Redesigning a small binder for PqqD, a few mutations at a time

The target is coenzyme PQQ synthesis protein D (PqqD) from Sphingomonas, or possibly one domain of it. PqqD belongs to the bacterial pathway that makes the redox cofactor pyrroloquinoline quinone. The binder is a 63-residue miniprotein built from three helices and a short strand. Every structure described here is a computer model, and every binding outcome was estimated from the predicted interface, with nothing measured in the lab.

Target sequence: MSAIEIDDTMTVSRHHEMIAADIGDEAVILNVQNGYFFQLNRTAALIWGALETPVSVGTLCTMIADAHSVDPDTCRQDVIAFIADMHDREIVTIA

Starting binder sequence: MSKLEKLELLELHEEFGDELLRYAREFIKRERERNGLSDEEAIVETPNGEEFIEFFKKERKKR

Here is the predicted structure of the unmutated complex.
Amino acid sequence: MSAIEIDDTMTVSRHHEMIAADIGDEAVILNVQNGYFFQLNRTAALIWGALETPVSVGTLCTMIADAHSVDPDTCRQDVIAFIADMHDREIVTIA
Amino acid sequence: MSKLEKLELLELHEEFGDELLRYAREFIKRERERNGLSDEEAIVETPNGEEFIEFFKKERKKR
Repeated sequence: MSAIEIDDTMTVSRHHEMIAADIGDEAVILNVQNGYFFQLNRTAALIWGALETPVSVGTLCTMIADAHSVDPDTCRQDVIAFIADMHDREIVTIA
Repeated sequence: MSKLEKLELLELHEEFGDELLRYAREFIKRERERNGLSDEEAIVETPNGEEFIEFFKKERKKR
């Protein structure tokens, strides 16, 4: 369970020492530190792909909303939940 | 995973690169199908690195 409170102005980055490959519209990631492999579905892979550079939470919400053809406010809580889950799994960092 | 298994995964990645990750995806998919789980979850982790290492070595030899 994440204790972090996330808002739109925070910046999300890939956790360091991650190795990844895109496979179709999904991604697979290896965390070099703990040896865990993660399979990311299409939506999670979109977020991961956008994080080649650090990206704000608000921008991620807009990008995901555009990909699903919905208003950003409609998906915001789901996107934040994704980001918190990635943070808890040490896939991303949030600042 | 044990320290030895983590080291083996890192060595395999050094040797095989992205191919190792493609096998990891297939292993996760097969394990979920065996357990009747859907592919709808956004993030799925491997439950057993030792079994994955054996899977990778066996499946690679088939090629």

The site on PqqD is mostly a greasy sheet. Its strands offer Ile19, Ala20, Ala21, Ile23, Val28, Leu30, Phe37, Phe38 and Leu40, with Glu26 and Gln39 as polar spots among them. A nearby helix adds Phe82 and Arg89. In the starting design, the binder's second helix laid Leu21, Ala24, Arg25 and Ile28 across the sheet, while its strand, residues 43 to 47, paired backbone to backbone with the target's Phe37 and Gln39. Each variant below changed a few binder residues at once and was compared with the best design so far, called the reference.

The first variant put methionine in place of Leu20, glutamate in place of Arg25 and methionine in place of Ile43. Relative to the reference, the three mutations together were predicted to weaken the association with the target. Arg25, on the second helix, had packed on the target's Ile23 and Val28 and formed a salt bridge with its Glu26. Ile43, on the strand, had packed on Phe38, Arg89 and Ile91, while Leu20 had no steady contact. The model could not place the new side chains reliably, but glutamate at 25 probably set one negative charge against another. The starting design remained the reference.

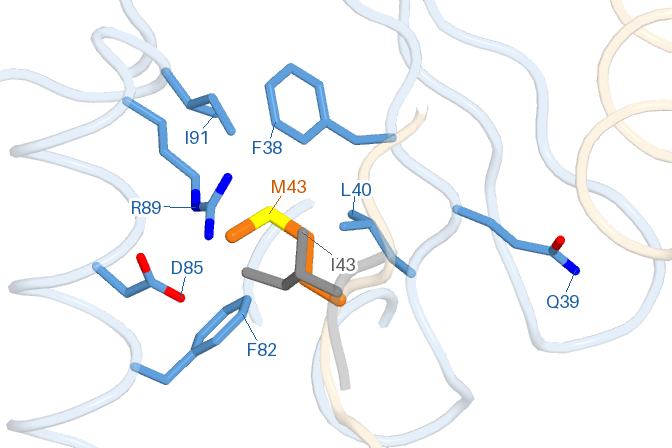
Close-up of methionine in place of Ile43, with the old side chain in gray, the new one in orange and target residues including Phe38, Phe82, Arg89 and Ile91 in blue. Throughout, dashed lines are the polar contacts of just the one model drawn; the description keeps to bonds found in a majority of the models.

Next came phenylalanine in place of Asp18 and glycine in place of Arg25. The double variant's predicted affinity for the target decreased. Asp18, near the start of the second helix, had rested against the target's Ala21, and Arg25 had its salt bridge with Glu26. Again the modelled placement was unreliable. Glycine has no side chain, so it could neither pair with Glu26 nor cover Ile23 and Val28, which may account for part of the loss. Neither mutation was kept.

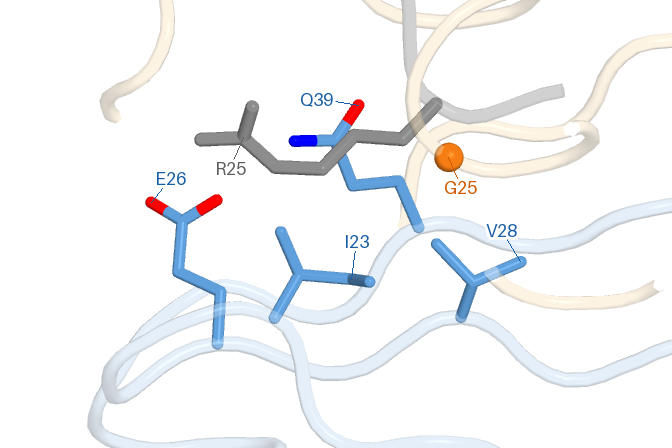
Close-up of glycine in place of Arg25, with the target's Ile23, Glu26, Val28 and Gln39.

The third variant carried aspartate in place of Lys6 and leucine in place of Ala24. With both, the modelled complex appeared less stable than the reference. Lys6, on the first helix, had no steady contact with the target, while Ala24, on the second, packed on the target's Phe37. The new contacts could not be read with confidence. Leucine is much bulkier than alanine and may have crowded the space between helix and sheet. The reference stayed as it was.

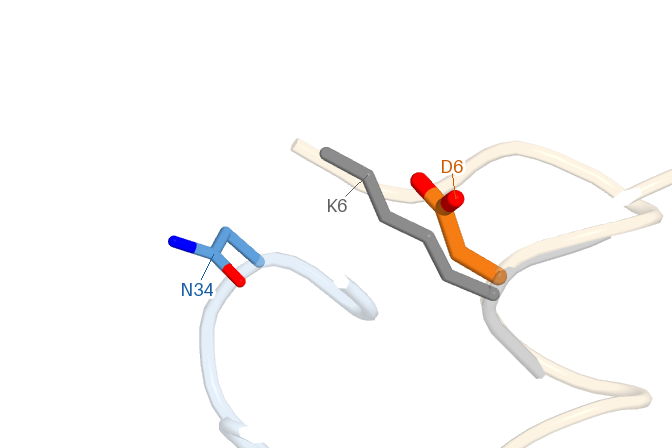
Close-up of aspartate in place of Lys6, laid onto the earlier design's pose, near the target's Asn34.

Arginine in place of Leu9 and valine in place of Glu45 followed. Judged against the reference, this variant's predicted hold on the target was looser. Leu9, on the first helix, had made no steady contact. Glu45, on the strand, had packed on the target's Tyr36 and Phe38 and formed a salt bridge with its Arg89. No trustworthy placement emerged for either replacement, but valine has no polar group to offer Arg89, a likely cost. Both mutations were dropped.

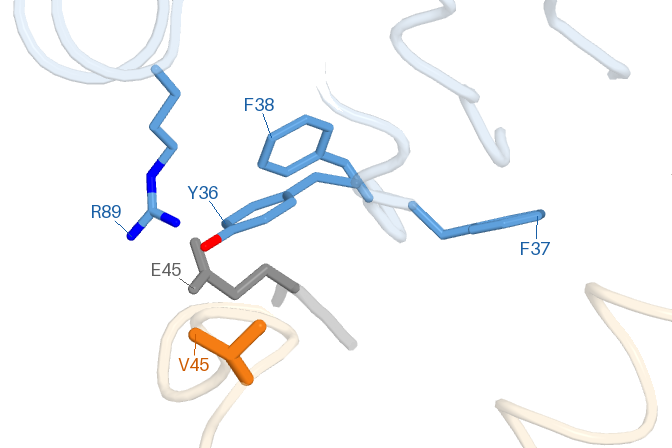
Close-up of valine in place of Glu45, laid onto the earlier design's pose, with the target's Tyr36, Phe37, Phe38 and Arg89.

The next variant placed valine in place of Thr46 and glycine in place of Asn48. Together they seemed to enhance affinity, and the predicted gain was large. On the strand, Val46 kept the backbone hydrogen bond that Thr46 had made with the target's Phe37, though not its side-chain packing there. In the loop that follows, Asn48 had made no steady contact, whereas Gly48 formed a backbone hydrogen bond with the target's Gly35. Lacking a side chain, glycine may have let the two backbones come close. Elsewhere, Met1 reached Gly35, Leu9 reached Val32 and Ala24 reached Leu30, while Ile43 lost Ile91. Both mutations were carried forward in the new reference.

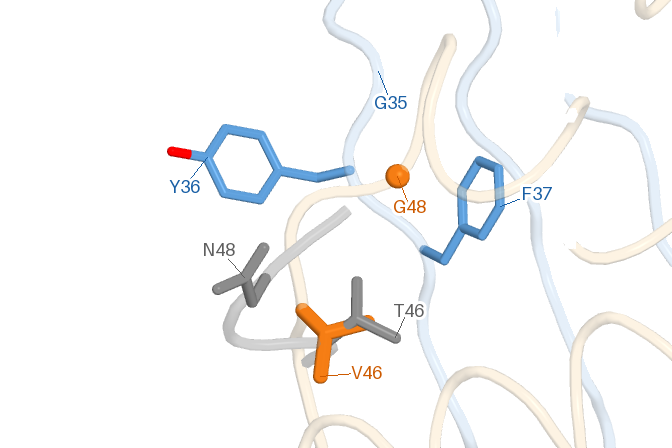
Close-up of valine in place of Thr46 and glycine in place of Asn48, with the target's Gly35, Tyr36 and Phe37.

On that background, lysine took the place of Leu21 and leucine the place of Val46. Relative to the new reference, the pair was predicted to weaken the association with the target greatly. Leu21, on the second helix, had packed on five target residues: Ile19, Ala20, Ala21, Val28 and Leu30. Val46 had supplied the backbone bond to Phe37. The model gave no dependable position for the replacements, but a charged lysine is poorly suited to so hydrophobic a patch. Both were discarded.

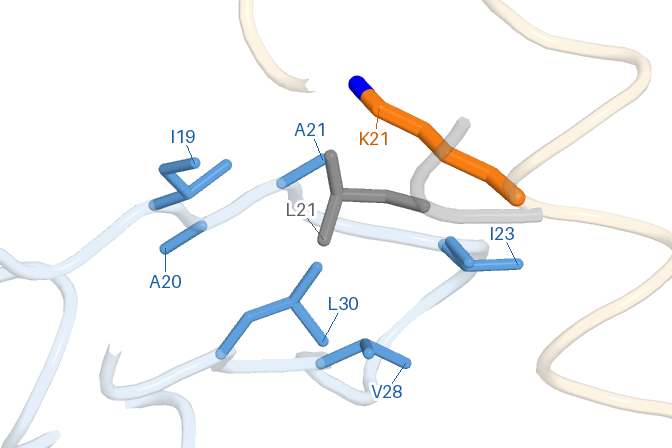
Close-up of lysine in place of Leu21, laid onto the earlier design's pose, with the target's Ile19, Ala20, Ala21, Val28 and Leu30.

Then came methionine in place of Lys6 and tryptophan in place of Ile28. The variant's predicted affinity for the target fell sharply. In the reference, Lys6 now formed a salt bridge with the target's Glu17 and packed on Val32, and Ile28, on the second helix, covered Phe37, Phe38 and Gln39. Where the new side chains would sit was uncertain. Methionine, being uncharged, could not have kept the salt bridge, though that need not be the whole explanation. The reference was unchanged.

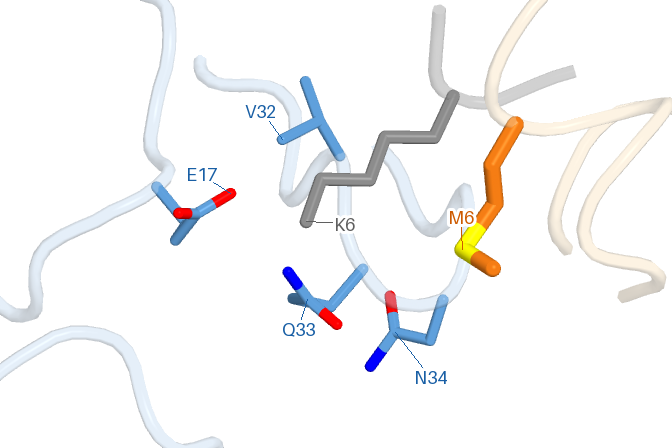
Close-up of methionine in place of Lys6, with the target's Glu17, Val32, Gln33 and Asn34.

Valine in place of Ala24 and tryptophan in place of Arg25 were tried together. Carrying both, the modelled complex appeared far less stable than the reference. This time the placement was clear, and Trp25 touched more of the target than Arg25 had: Ile23, Glu26, Val28 and Gln39, with a hydrogen bond to Glu26 and another from its own backbone to Gln39. Val24 moved from Leu30 to Phe37. But the salt bridge with Glu26 was gone, as were Leu9's contact with Val32, Leu21's with Leu30 and Ile28's with Phe37. A neutral tryptophan cannot replace arginine's positive charge, which may matter more here than extra contact. Neither was kept.

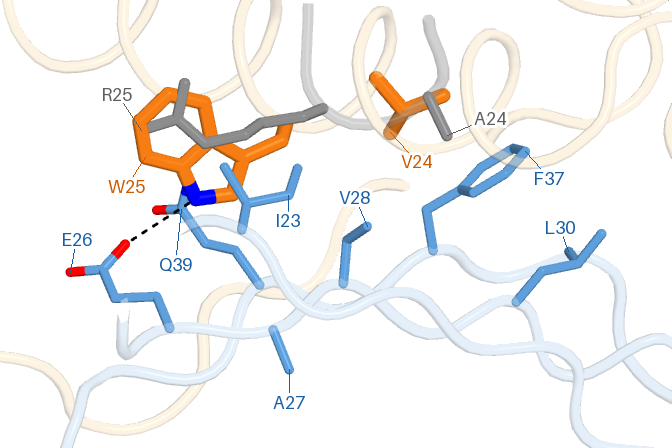
Close-up of tryptophan in place of Arg25 and valine in place of Ala24, with the target's Ile23, Glu26, Val28, Leu30, Phe37 and Gln39.

The next variant had valine in place of Ile28, lysine in place of Glu45 and leucine in place of Phe52. Judged against the reference, its predicted hold on the target was much looser. Val28 kept Gln39 but lost Phe37 and Phe38. Lys45 still packed on Tyr36 and Phe38, but the salt bridge with Arg89 had gone, probably because both side chains are now positive. Leu52, on the third helix, kept the contact with Phe37 that Phe52 had made. The three were not tested apart, and none was carried forward.

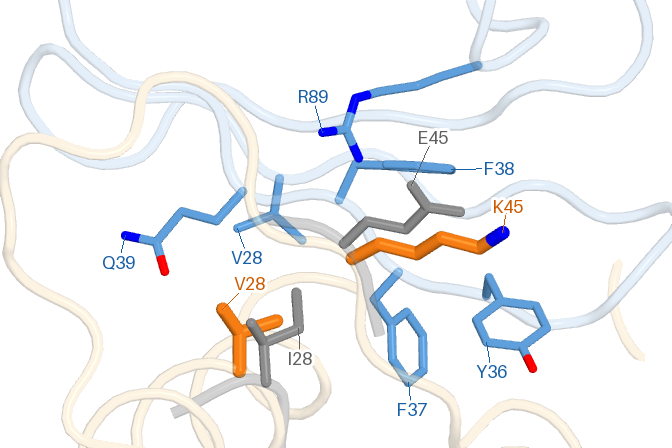
Close-up of lysine in place of Glu45 and valine in place of Ile28, with the target's Tyr36, Phe37, Phe38, Gln39 and Arg89.

Proline in place of Ala42 and histidine in place of Pro47 came next. The pair seemed to enhance affinity, by prediction. Pro42, in the loop before the strand, kept everything Ala42 had: a backbone hydrogen bond with the target's Asn41 and packing on Phe82. At the far end of the strand, Pro47 had only packed on Tyr36. His47 kept that, added Gly35, and its side chain hydrogen-bonded to the backbone of Asn34, a polar contact that proline's side chain cannot make. Met1 also gained Asn34. Both mutations joined the reference.

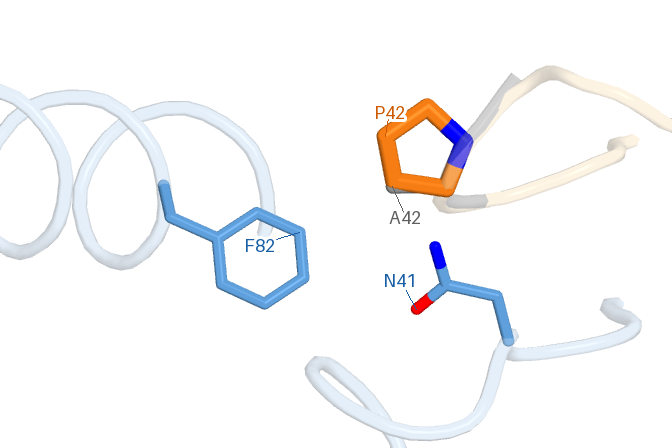
Close-up of proline in place of Ala42, with the target's Asn41 and Phe82.

Methionine in place of Leu21 and isoleucine in place of Val44 were then introduced. Relative to the updated reference, they were not predicted to alter the association with the target appreciably. Met21 touched the same five residues as Leu21, as might be expected of two hydrophobic side chains of similar size. Ile44, mid-strand, kept the backbone bond with Gln39. A new backbone bond joined Gly49 to Gly35, while Leu9 lost Phe37, Asp18 lost Ala21 and Glu45 lost Tyr36. The reference did not change.

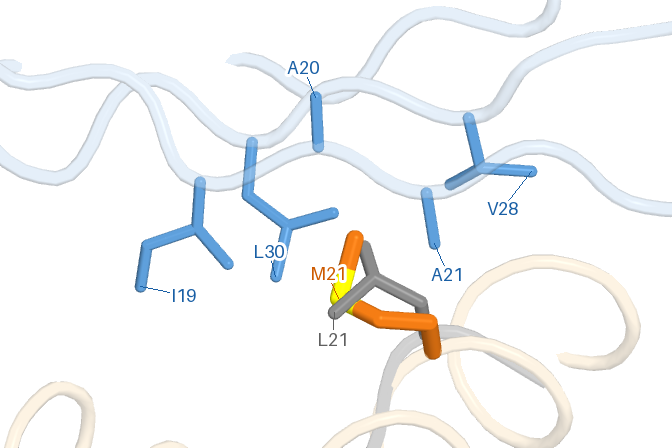
Close-up of methionine in place of Leu21, with the target's Ile19, Ala20, Ala21, Val28 and Leu30.

Another variant carried arginine in place of Glu41 and valine in place of Ile43. Its predicted affinity for the target dropped severely. Glu41, in the loop before the strand, had only grazed the target's Asn41. Arg41 made a backbone hydrogen bond to Asn41 and packed on Asp78. Ile43 had packed on Phe38, Phe82 and Arg89, but Val43 turned up against Asn41 instead, bonded through its backbone. The whole binder had shifted, costing Met1 its contact with Gly35, Lys6 its contact with Val32 and Leu9 its contact with Leu30. Which mutation prompted the shift cannot be told. Both were dropped.

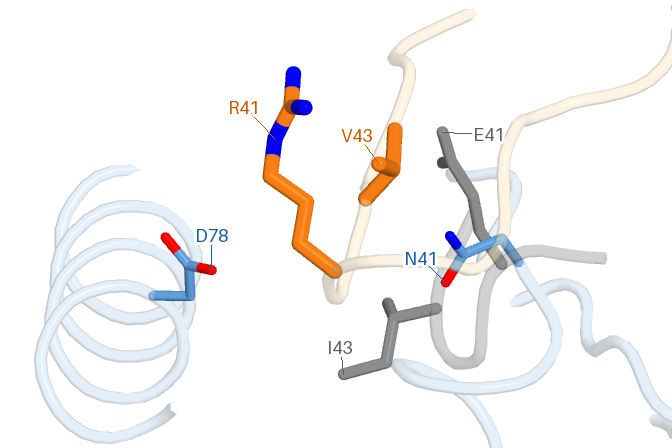
Close-up of valine in place of Ile43 and arginine in place of Glu41, with the old binder laid onto the new pose, near the target's Asn41 and Asp78.

Leucine in place of Ile43 and isoleucine in place of Phe52 were tested next. With them, the modelled complex appeared far less stable than the reference. Yet Leu43 held Phe38, Phe82 and Arg89 and even added Leu40, and Ile52 still packed on Phe37. Gly49 gained a backbone bond with Gly35, while Leu9 lost Phe37 and Ala24 lost Leu30. Those modest changes do not explain so large a drop. The reference stood.

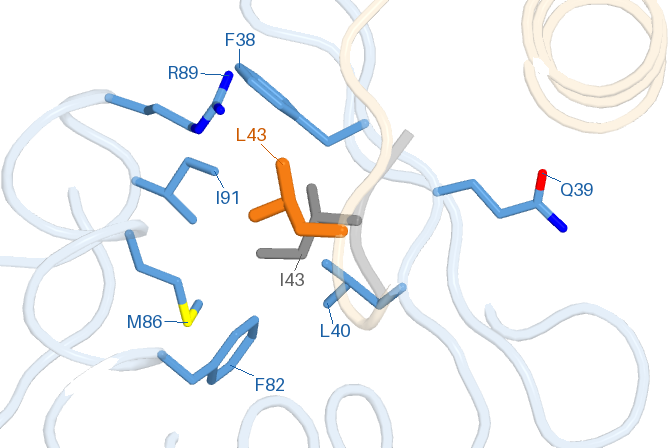
Close-up of leucine in place of Ile43, with the target's Phe38, Leu40, Phe82, Arg89 and Ile91.

Methionine in place of Leu21 and isoleucine in place of Val44 then returned, joined by glutamine in place of Glu45. Judged against the reference, this variant's predicted hold on the target was firmer. Met21 and Ile44 kept the contacts of the residues they replaced. Gln45 still packed on Tyr36 and Phe38, and exchanged the salt bridge with Arg89 for a hydrogen bond. Met1 gained a backbone bond with Gln33, while a few minor contacts disappeared. Since the first two mutations alone had made no clear difference, the gain points to Gln45, at least in their company. Being neutral but polar, it can still satisfy Arg89. All three were carried forward.

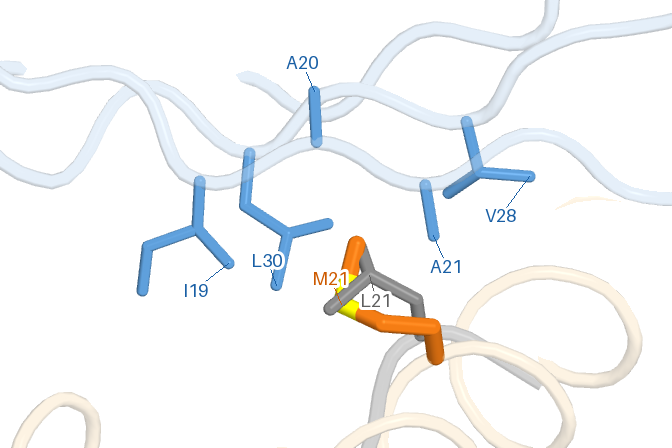
Close-up of methionine in place of Leu21 in the triple variant, with the target's Ile19, Ala20, Ala21, Val28 and Leu30.

Methionine in place of Pro42, glutamate in place of Ile43 and leucine in place of His47 came as a trio. Together they seemed to diminish affinity, by a wide predicted margin. Pro42 had bonded with Asn41 and packed on Phe82, Ile43 had covered Phe38, Leu40, Arg89 and Ile91, and His47 had held the backbone of Asn34. The replacements could not be placed with any certainty. A charged glutamate among mostly hydrophobic neighbors is a plausible part of the problem. None was retained.

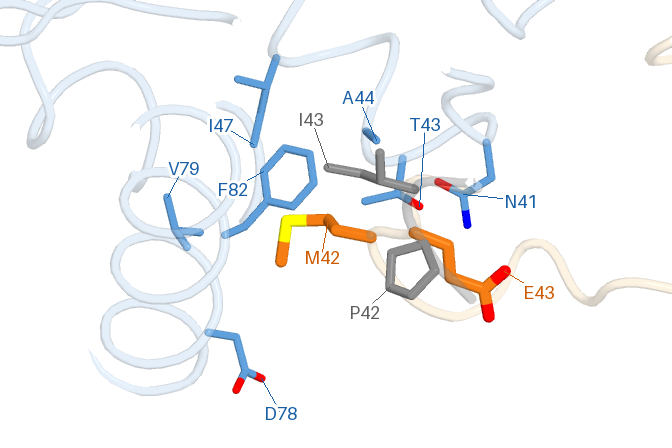
Close-up of glutamate in place of Ile43 and methionine in place of Pro42, with target residues including Asn41, Ala44, Asp78 and Phe82.

The following variant had threonine in place of Pro42 and tyrosine in place of Ile44. Relative to the reference, the two were predicted to weaken the association with the target greatly. On paper little had changed: Thr42 kept the backbone bond with Asn41 and the packing on Phe82, and Tyr44 kept the backbone bond with Gln39. Met1 lost its bond with Gln33, and Leu10 lost Ile19. The contacts alone do not account for the size of the fall. Pro42 and Ile44 stayed.

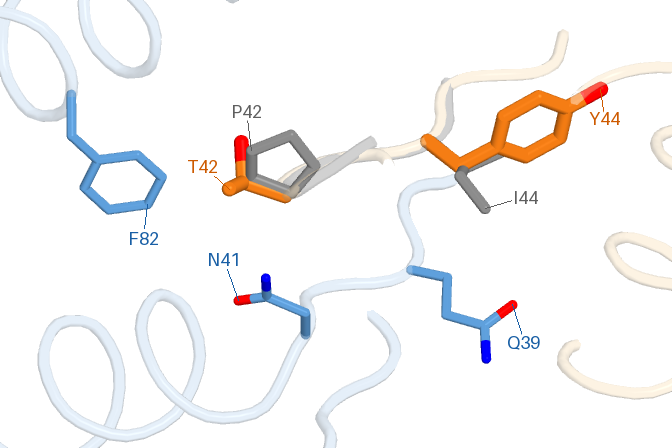
Close-up of threonine in place of Pro42 and tyrosine in place of Ile44, with the target's Gln39, Asn41 and Phe82.

Phenylalanine in place of His13 was combined with a return to leucine in place of Met21. The variant's predicted affinity for the target decreased. Phe13, on the first helix, packed on Ile19 just as His13 had, and Leu21 covered the same five residues as Met21. Asp18, Arg22 and Ala24 each gained a contact, while Met1 lost its bond with Gln33 and Phe27 lost Phe37. That mixed picture gives no clear reason for the decline. Both were set aside.

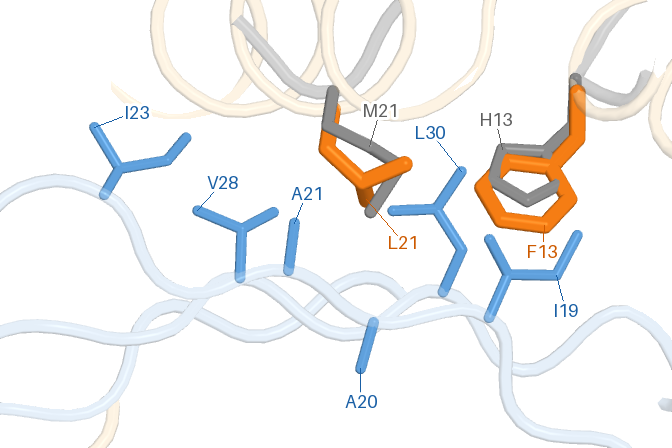
Close-up of leucine in place of Met21 and phenylalanine in place of His13, with the target's Ile19, Ala20, Ala21, Val28 and Leu30.

Lysine in place of Arg25 and arginine in place of His47 were also paired. Carrying both, the modelled complex appeared about as stable as the reference. Lys25 kept Ile23 and Val28, added Gln39 and formed a salt bridge with Glu26, which Arg25 was no longer making in this reference. Arg47 kept Tyr36 but lost the hydrogen bond to Asn34's backbone, and Leu9 lost Val32. The gain at 25 may have offset the loss at 47. The reference was left as it was.

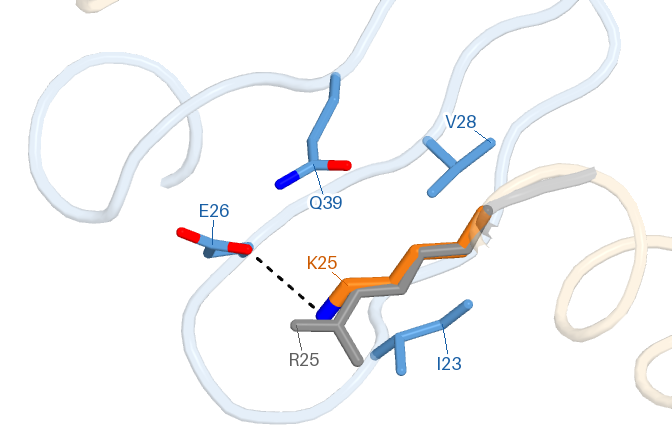
Close-up of lysine in place of Arg25, with the target's Ile23, Glu26, Val28 and Gln39.

That leaves the variant that brought in Gln45 as the best design overall, with a predicted hold on PqqD far firmer than the starting design's. It differs from the start at seven positions: Met21, Pro42, Ile44, Gln45, Val46, His47 and Gly48.

Best design sequence: MSKLEKLELLELHEEFGDELMRYAREFIKRERERNGLSDEEPIIQVHGGEEFIEFFKKERKKR

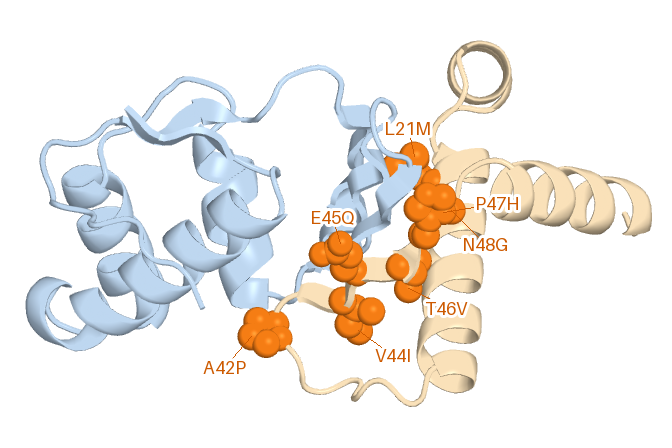
The whole modelled complex, with the target in pale blue, the binder in pale orange and the side chains that differ from the starting design shown as orange spheres.

What, then, does this face of PqqD want? On the second helix, the predictions favor a medium-sized hydrophobic residue at 21, where leucine and methionine both served and lysine came with a large loss. They favor a positive charge at 25, opposite Glu26: lysine was tolerated there, while glutamate, glycine and tryptophan all appeared in weaker variants. Small alanine at 24 and isoleucine at 28 look best left alone, since both larger residues at 24, and both a larger and a smaller one at 28, came with losses.

On the strand, isoleucine at 43 is the residue to keep, as methionine, valine, leucine and glutamate all featured in weaker designs. Position 45 favors a polar side chain that can engage Arg89 while lying over Tyr36 and Phe38. Glutamine looked best, and valine and lysine fared poorly. Valine or isoleucine suits 44, valine suits 46, and histidine at 47 can reach the backbone of Asn34. In the flanking loops, proline at 42 and glycine at 48 came with gains, and phenylalanine at 52 is best kept.

Most of these mutations were tested in company, so the advice for any single position is tentative. The broader pattern is to match hydrophobic with hydrophobic, answer Glu26 and Arg89 with suitable polar or charged partners, and preserve the strand's backbone pairing. What the predictions disfavor is charge buried in the greasy patches, like charges facing each other, and added bulk valued only for the extra contacts it makes.